# A nanobody against Mitotic-spindle organizing protein 1

The target is Mitotic-spindle organizing protein 1 from Tremellales.

Target sequence: MAPTGDEARLQSARETIDALYDLSQLLQTGLDKQTLSICTGMIEAGTNPETLAEVIKELRSQNEASKRRT

Starting nanobody, numbered sequentially along the chain: QWQLVESGGGLVQAGGSLRLSCTASGFSGNPIFQGWYRQTAGNEREWVAFILSSGSTNYADSVKGRFTISRDNAKNTVYLQMNSLKPEDTAVYYCATLSREEDDDDYYHFYWGQGTPVTVSS

Predicted starting complex, target first:
Amino acid sequence: MAPTGDEARLQSARETIDALYDLSQLLQTGLDKQTLSICTGMIEAGTNPETLAEVIKELRSQNEASKRRT
Amino acid sequence: QWQLVESGGGLVQAGGSLRLSCTASGFSGNPIFQGWYRQTAGNEREWVAFILSSGSTNYADSVKGRFTISRDNAKNTVYLQMNSLKPEDTAVYYCATLSREEDDDDYYHFYWGQGTPVTVSS
Repeated sequence: MAPTGDEARLQSARETIDALYDLSQLLQTGLDKQTLSICTGMIEAGTNPETLAEVIKELRSQNEASKRRT
Repeated sequence: QWQLVESGGGLVQAGGSLRLSCTASGFSGNPIFQGWYRQTAGNEREWVAFILSSGSTNYADSVKGRFTISRDNAKNTVYLQMNSLKPEDTAVYYCATLSREEDDDDYYHFYWGQGTPVTVSS
């Protein structure tokens, strides 16, 4: 059960991600829960926007590569 | 239960080298982002280097050309090779991963190691 605060942090993050996902659907952004959880985690870590953009580009590149399999 | 185990820190003279290691367990799938951060007393934790699942790497300007991040997928281990060390590199170095736990559904979180101290003497 140690570190005991880590589970509370993770549960709070899940609630935040769920709220952002609900908002995303209302605004029809097309962002899925996986992408939002990645963004939330990177912001929580204090990662600069350029690094976040690189991570998102990487995720999108992997998704496009999966679609092009022959 | 997830773990990030850091090792390789210590005391080294300026101009010397150290290799930090971070072994991960208890996470599901391949992490999209793994990286190293460092923190000095009274300052915010700062990004040092990262490696993406594709193998793409990036470095903070202050360490570019001196530090190299790498990954051994067979060992679930990320390394930071630190060369030409300066006293300004003195900090606690933290391994970080953007991953899911084995029991977690679609939620990615940023996970941190406990930190490994590095001291570079002049």

All structures and binding effects described here are computed predictions, not laboratory measurements.

## Step 1: H109R

When H109R is put into the binder, predicted affinity for the target holds. His109, in CDR3, rests against the target's Leu10, and arginine does the same. Binder Tyr111 loses touch with that leucine, while framework Trp47 picks up target Asn48 and Thr51. The added charge finds no partner, and the starting design remains the template, the best design so far and the basis for the next mutation.

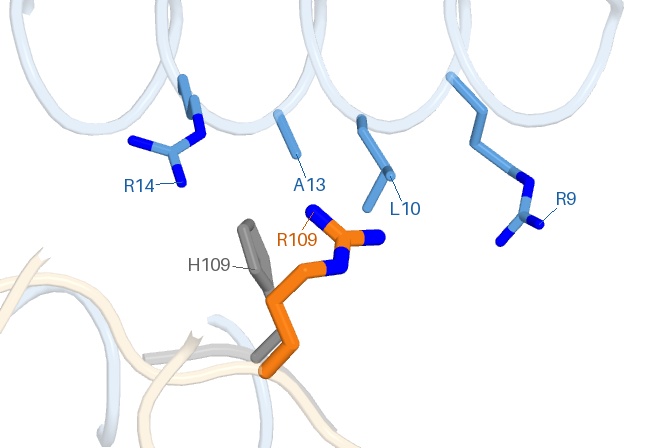
H109R beside target Arg9, Leu10, Ala13 and Arg14, with the old side chain gray, the new one orange and target residues blue. Here and below, any dashes link polar atoms that lie close in one sampled model; the description keeps to bonds found in a majority of the models.

## Step 2: S54R+L98I

With S54R+L98I, the binder likely ranks alongside the template. In the template, Ser54 of CDR2 hydrogen-bonds to target Glu58 through backbone and side chain, and Leu98 of CDR3 lies against the hydrophobic target residues Ile38 and Met42. The variant cannot be placed reliably on the target, so its contacts offer no explanation. Neither mutation is kept.

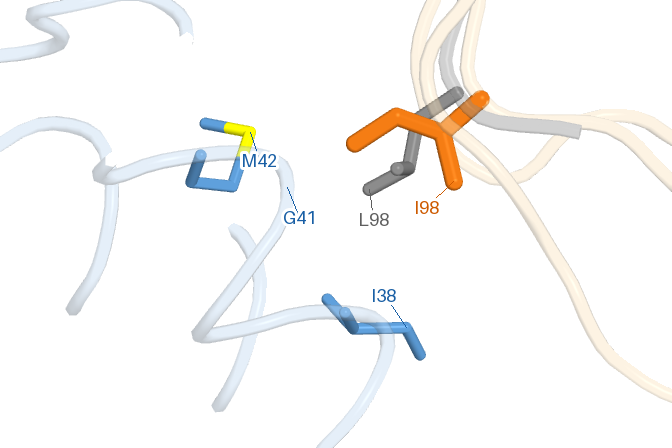
L98I near target Ile38, Gly41 and Met42, with the variant laid onto the earlier design's pose.

## Step 3: L52I

Benchmarked against the template, the L52I variant ranks about equally for predicted binding. Leu52 in CDR2 spans target Glu54 and Glu58, whereas isoleucine, branched nearer the backbone, reaches only Glu54. Binder Ser54 loses its hydrogen bonds to Glu58, but binder Ser53 settles against that glutamate and binder Ile32 meets target Val55. These changes may cancel, and the template keeps leucine.

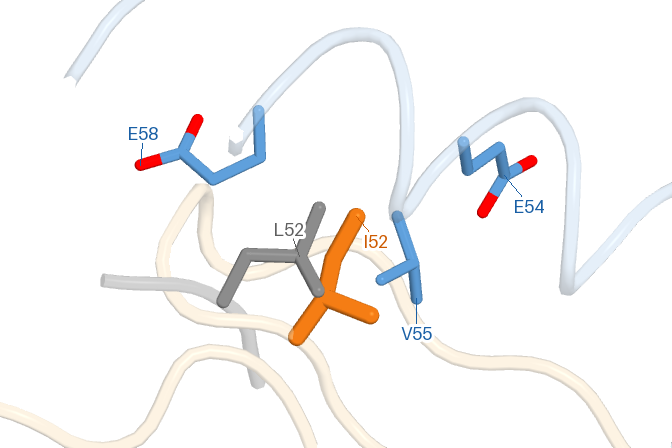
L52I with target Glu54, Val55 and Glu58.

## Step 4: S56K+F110L

The prediction for S56K+F110L places it far above the template. Ser56 in CDR2 has no stable partner, while lysine reaches target Glu54 and forms a salt bridge. In CDR3, Phe110 covers target Gly41, Met42 and Ala45 and makes a backbone hydrogen bond to Arg9; the smaller leucine only grazes this area. Elsewhere, binder Glu101 comes to lie against target Arg14, binder Asp105 gains a backbone hydrogen bond to target Gln34, and binder Leu98 leaves Met42.

The new charge pair is a plausible source of the gain, but removing the ring may also let CDR3 settle differently. Neither mutation is tested alone, and both enter the new template.

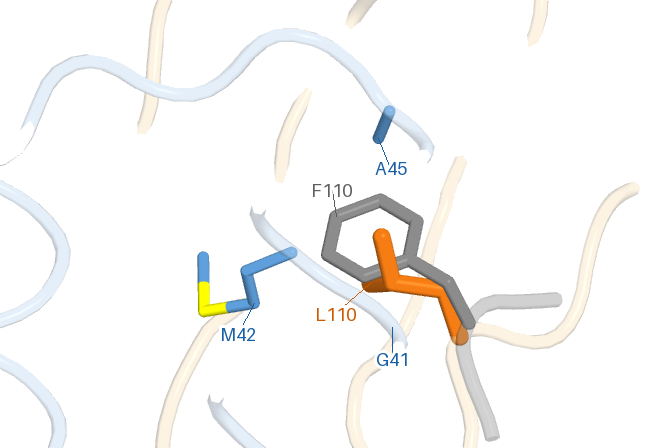
F110L with target Gly41, Met42 and Ala45.

## Step 5: S53Y

Putting S53Y into the binder leaves modelled affinity about where it was. The hydroxyl of Ser53 in CDR2 hydrogen-bonds to target Glu58 and Gln62, while the much larger tyrosine merely brushes Gln62. CDR1 contacts change too: Ile32 trades target Glu58 and Leu59 for Ile38, and Phe33 trades target Val55 for Ala45 and Thr47. The new packing may offset the lost bonds. Serine stays.

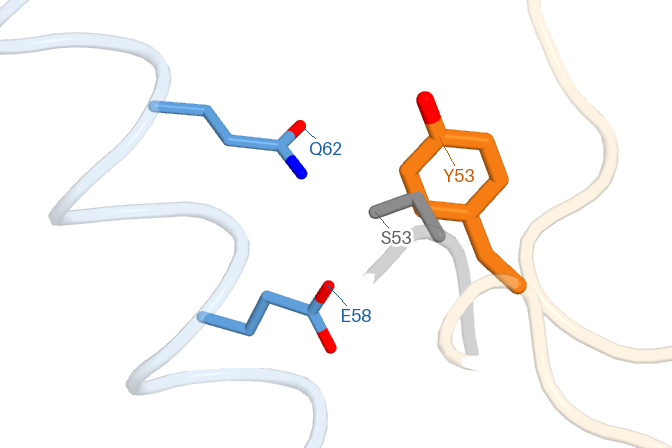
S53Y beside target Glu58 and Gln62.

## Step 6: E101S+Y108Q

With E101S+Y108Q, both in CDR3, the design is expected to bind less well than the template. Glu101 forms a salt bridge with target Arg14, whereas the short, neutral serine makes no lasting contact. Tyr108 lies against target Gln34 and Ile38, with a backbone hydrogen bond to Ser37; glutamine instead bonds through its backbone to Gln34 and touches target Leu59.

The whole binder shifts on the target. Loss of the charge, the ring or both could be responsible, and the pair is dropped.

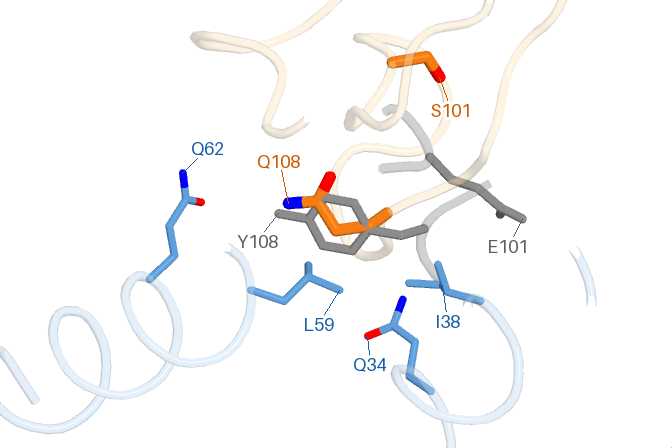
E101S+Y108Q with target Gln34, Ile38, Leu59 and Gln62, the old binder laid onto the new pose.

## Step 7: Y107M

Compared with the template, the Y107M variant ranks lower for computed binding. Tyr107 in CDR3 nestles among target Arg14, Ile17, Asp18 and Lys33 and hydrogen-bonds to Asp18. Methionine sustains none of this, and binder Glu101 and His109 also lose their packing against target Arg14 and Leu10, respectively. This partly charged site seems to suit a flat ring with a polar tip better than a flexible, nonpolar chain. Tyrosine is retained.

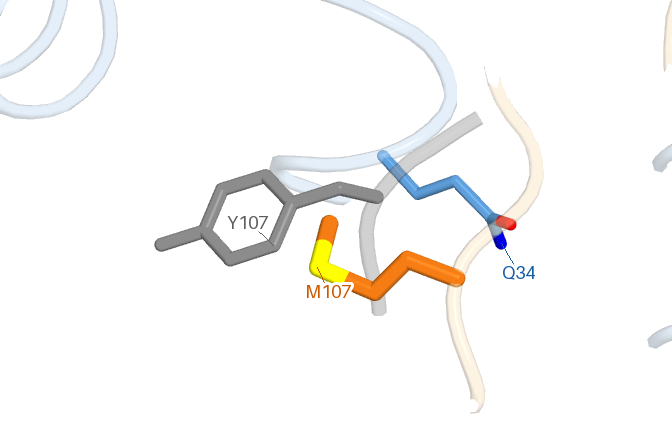
Y107M with target Gln34, the old binder laid onto the new pose.

## Step 8: I32L

Modelling I32L against the target places it above the template. Ile32 in CDR1 contacts target Glu58 and Leu59. Leucine keeps both and adds Val55, a turn away on the same helix, while binder Asp106 gains a backbone-to-backbone hydrogen bond with target Gln34. The side chains are isomers, so the benefit probably comes from shape, with the more distant branch fitting the helix surface better. I32L joins the template.

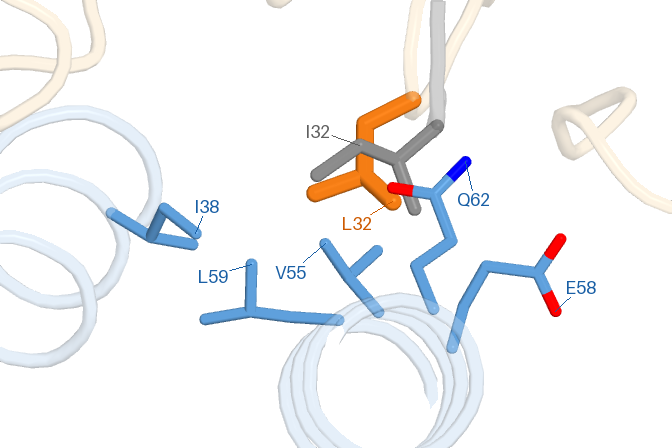
I32L among target Ile38, Val55, Glu58, Leu59 and Gln62.

## Step 9: D106E

When D106E is introduced, predicted affinity falls. Asp106 in CDR3 leans on target Lys33 and has the backbone bond to Gln34. Glutamate, one methylene longer, forms a salt bridge with Lys33 but gives up that bond, and binder Glu101 no longer nestles against target Arg14. A charge pair between flexible side chains may be worth less than a closely seated loop. The template keeps aspartate.

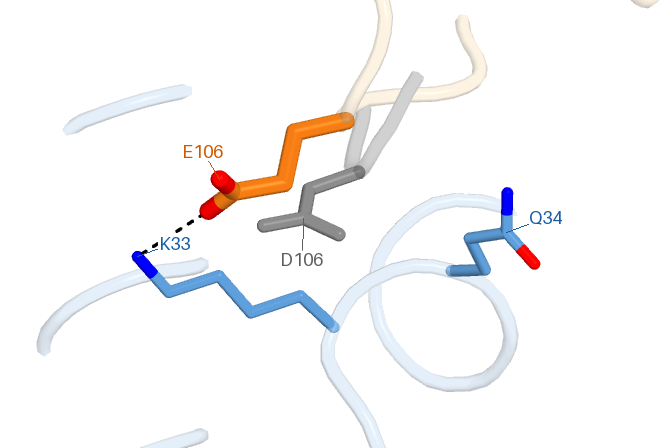
D106E beside target Lys33 and Gln34.

## Step 10: L98N

With L98N, the binder is predicted to rank far below the template. Both side chains touch target Ile38, but asparagine brings a polar amide to a hydrocarbon surface, probably shedding water without gaining a hydrogen bond in return. The effects spread beyond CDR3: binder Leu32 moves from target Val55 and Glu58 to Gln34 and Ile38, and binder Ser53 loses its backbone bond to Glu58.

A need for hydrophobic character here also fits the tolerance of isoleucine, alongside S54R, in step 2. Leu98 stays.

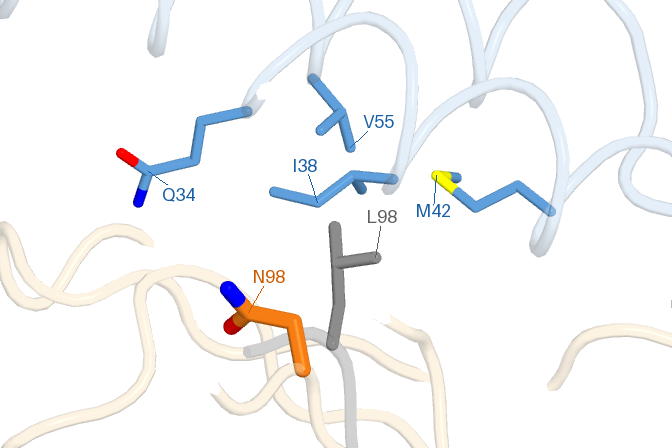
L98N with target Gln34, Ile38, Met42 and Val55.

## Step 11: F33L+Y108L

Benchmarked against the template, F33L+Y108L ranks lower for modelled binding. Phe33 in CDR1 bridges target Met42 and Val55, while leucine reaches only Val55. Tyr108 in this template touches target Gln34, Ile38 and Leu59; its replacement keeps the backbone bond to target Ser37 and packs there too, but loses Leu59. Each ring appears to span a gap that leucine cannot, although the cost cannot be divided between them. Neither mutation is carried forward.

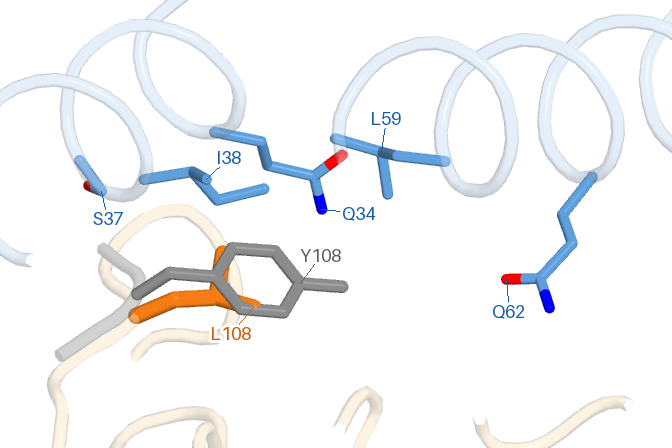
Y108L with target Gln34, Ser37, Ile38, Leu59 and Gln62.

## Step 12: E101D

The calculation places E101D above the template. Glu101 in CDR3 both lies against target Arg14 and forms a salt bridge with it. Aspartate keeps only the salt bridge, and nothing else changes, so the contacts alone do not explain the gain. One possibility is that the shorter side chain gives up less freedom of motion on pairing. E101D enters the template.

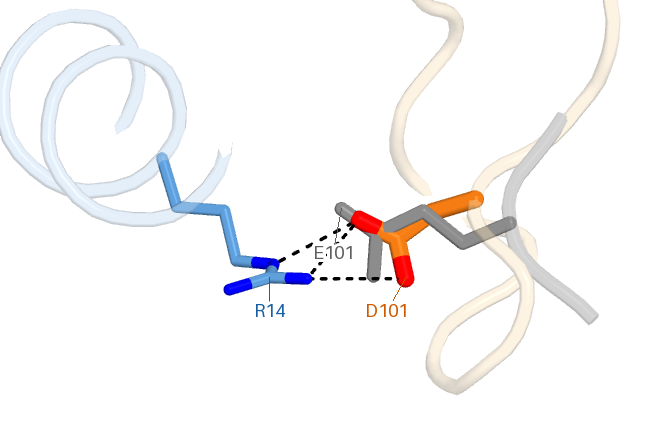
E101D beside target Arg14.

## Step 13: Y108I

When Y108I is put into the binder, computed affinity drops. Isoleucine preserves the contacts with target Gln34 and Ile38 and the backbone bond to Ser37, but falls short of Leu59. Here the tyrosine is replaced on its own, which suggests that its long, broad side chain matters. Touching Leu59 may not be the whole reason, since glutamine does so in the lower-ranked pair of step 6. Tyr108 remains.

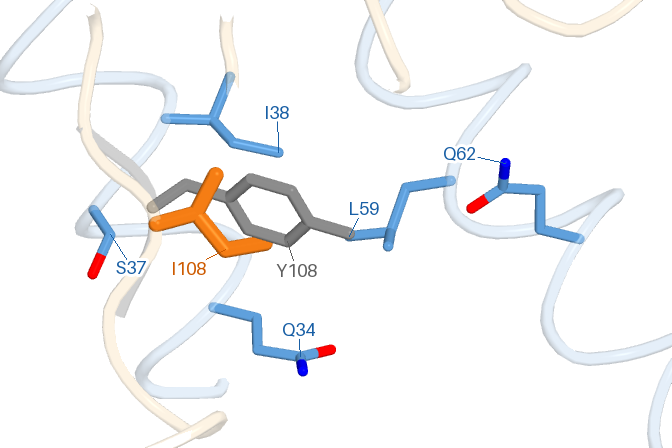
Y108I with target Gln34, Ser37, Ile38, Leu59 and Gln62.

## Step 14: D101W

With D101W, the design is expected to rank below the template as a binder. Tryptophan spreads over target Leu10, Ala13 and Arg14, but the salt bridge from Asp101 to that arginine is gone. The wider contact apparently does not repay the lost charge pairing, a reading consistent with the serine variant of step 6. Aspartate is kept.

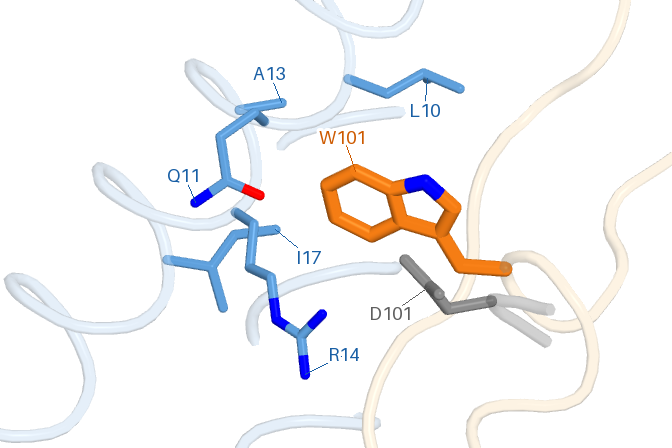
D101W among target Leu10, Gln11, Ala13, Arg14 and Ile17.

## Step 15: S53N+D105S

Set against the template, S53N+D105S ranks far lower for predicted binding. In CDR2, Asn53 retains serine's hydrogen bond to target Gln62 and its backbone bond to Glu58, but loses the side-chain bond to Glu58. In CDR3, Ser105 keeps the backbone bond to target Gln34 while removing a negative charge.

These modest changes do not account for so large a fall, especially as S53Y gives up the same bond without evident cost in an earlier template. Neither mutation can be singled out, and both are discarded.

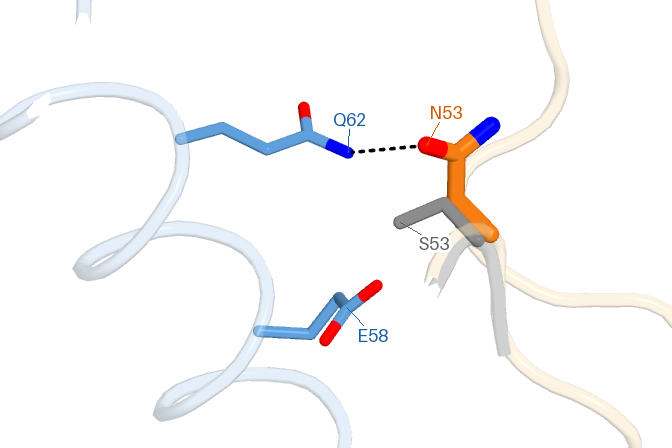
S53N beside target Glu58 and Gln62.

## Step 16: F50R

Modelling F50R against the target places it far below the template. Phe50 in CDR2 lies across target Thr51 and Glu54. Arginine touches and hydrogen-bonds to Thr51 but leaves Glu54, forming no salt bridge with it. In CDR1, Leu32 exchanges target Glu58 and Leu59 for Ile38, and Phe33 exchanges target Val55 for Ala45. The phenyl ring probably helps seat the binder along this helix in a way that a flexible, charged chain cannot. Phe50 stays.

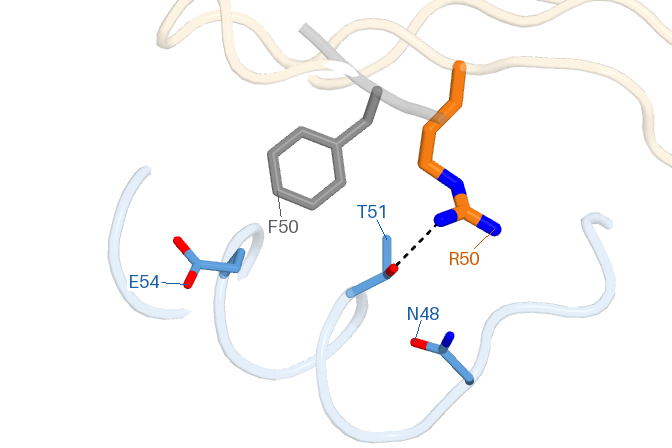
F50R with target Asn48, Thr51 and Glu54.

## The resulting design: I32L+S56K+E101D+F110L

The best design is the template established in step 12. Its predicted binding is far better than that of the starting nanobody, and its interface is modelled with confidence.

Final sequence: QWQLVESGGGLVQAGGSLRLSCTASGFSGNPLFQGWYRQTAGNEREWVAFILSSGKTNYADSVKGRFTISRDNAKNTVYLQMNSLKPEDTAVYYCATLSRDEDDDDYYHLYWGQGTPVTVSS

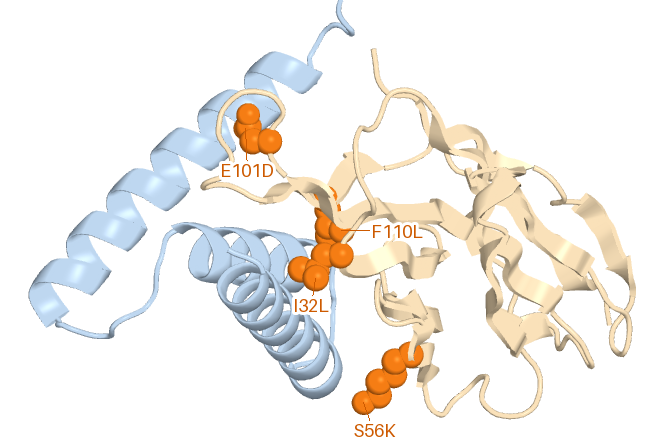
The whole final complex, with the target pale blue, the binder pale orange and the side chains that differ from the start shown as orange spheres.

## What this target wants from a binder

Along the target helix from Thr51 to Gln62, the predictions favor well-shaped nonpolar side chains with polar partners beside them. In the binder, that means leucine over isoleucine at 32 and phenylalanine at 50, with Ser53 and Ser54 bonding to target Glu58. Binder Lys56, opposite target Glu54, is favored together with Leu110. Support for binder Phe33 likewise comes only from a paired mutation.

In CDR3, the predictions favor a hydrophobic residue at 98 against target Ile38 and an acid at 101, preferably aspartate, against target Arg14. They also favor aspartate at 106, with its backbone bonded to target Gln34, and tyrosines at 107 and 108, each spanning separate stretches of the target.

Binder positions 52 and 109 tolerate the replacements tried. The changes to avoid are polar or charged groups at the packing positions 98 and 50, nonaromatic replacements for the two tyrosines, loss of the acid at 101, and the S53N+D105S pair. A new salt bridge, hydrogen bond or broader contact does not by itself raise predicted affinity when it displaces an interaction that already fits.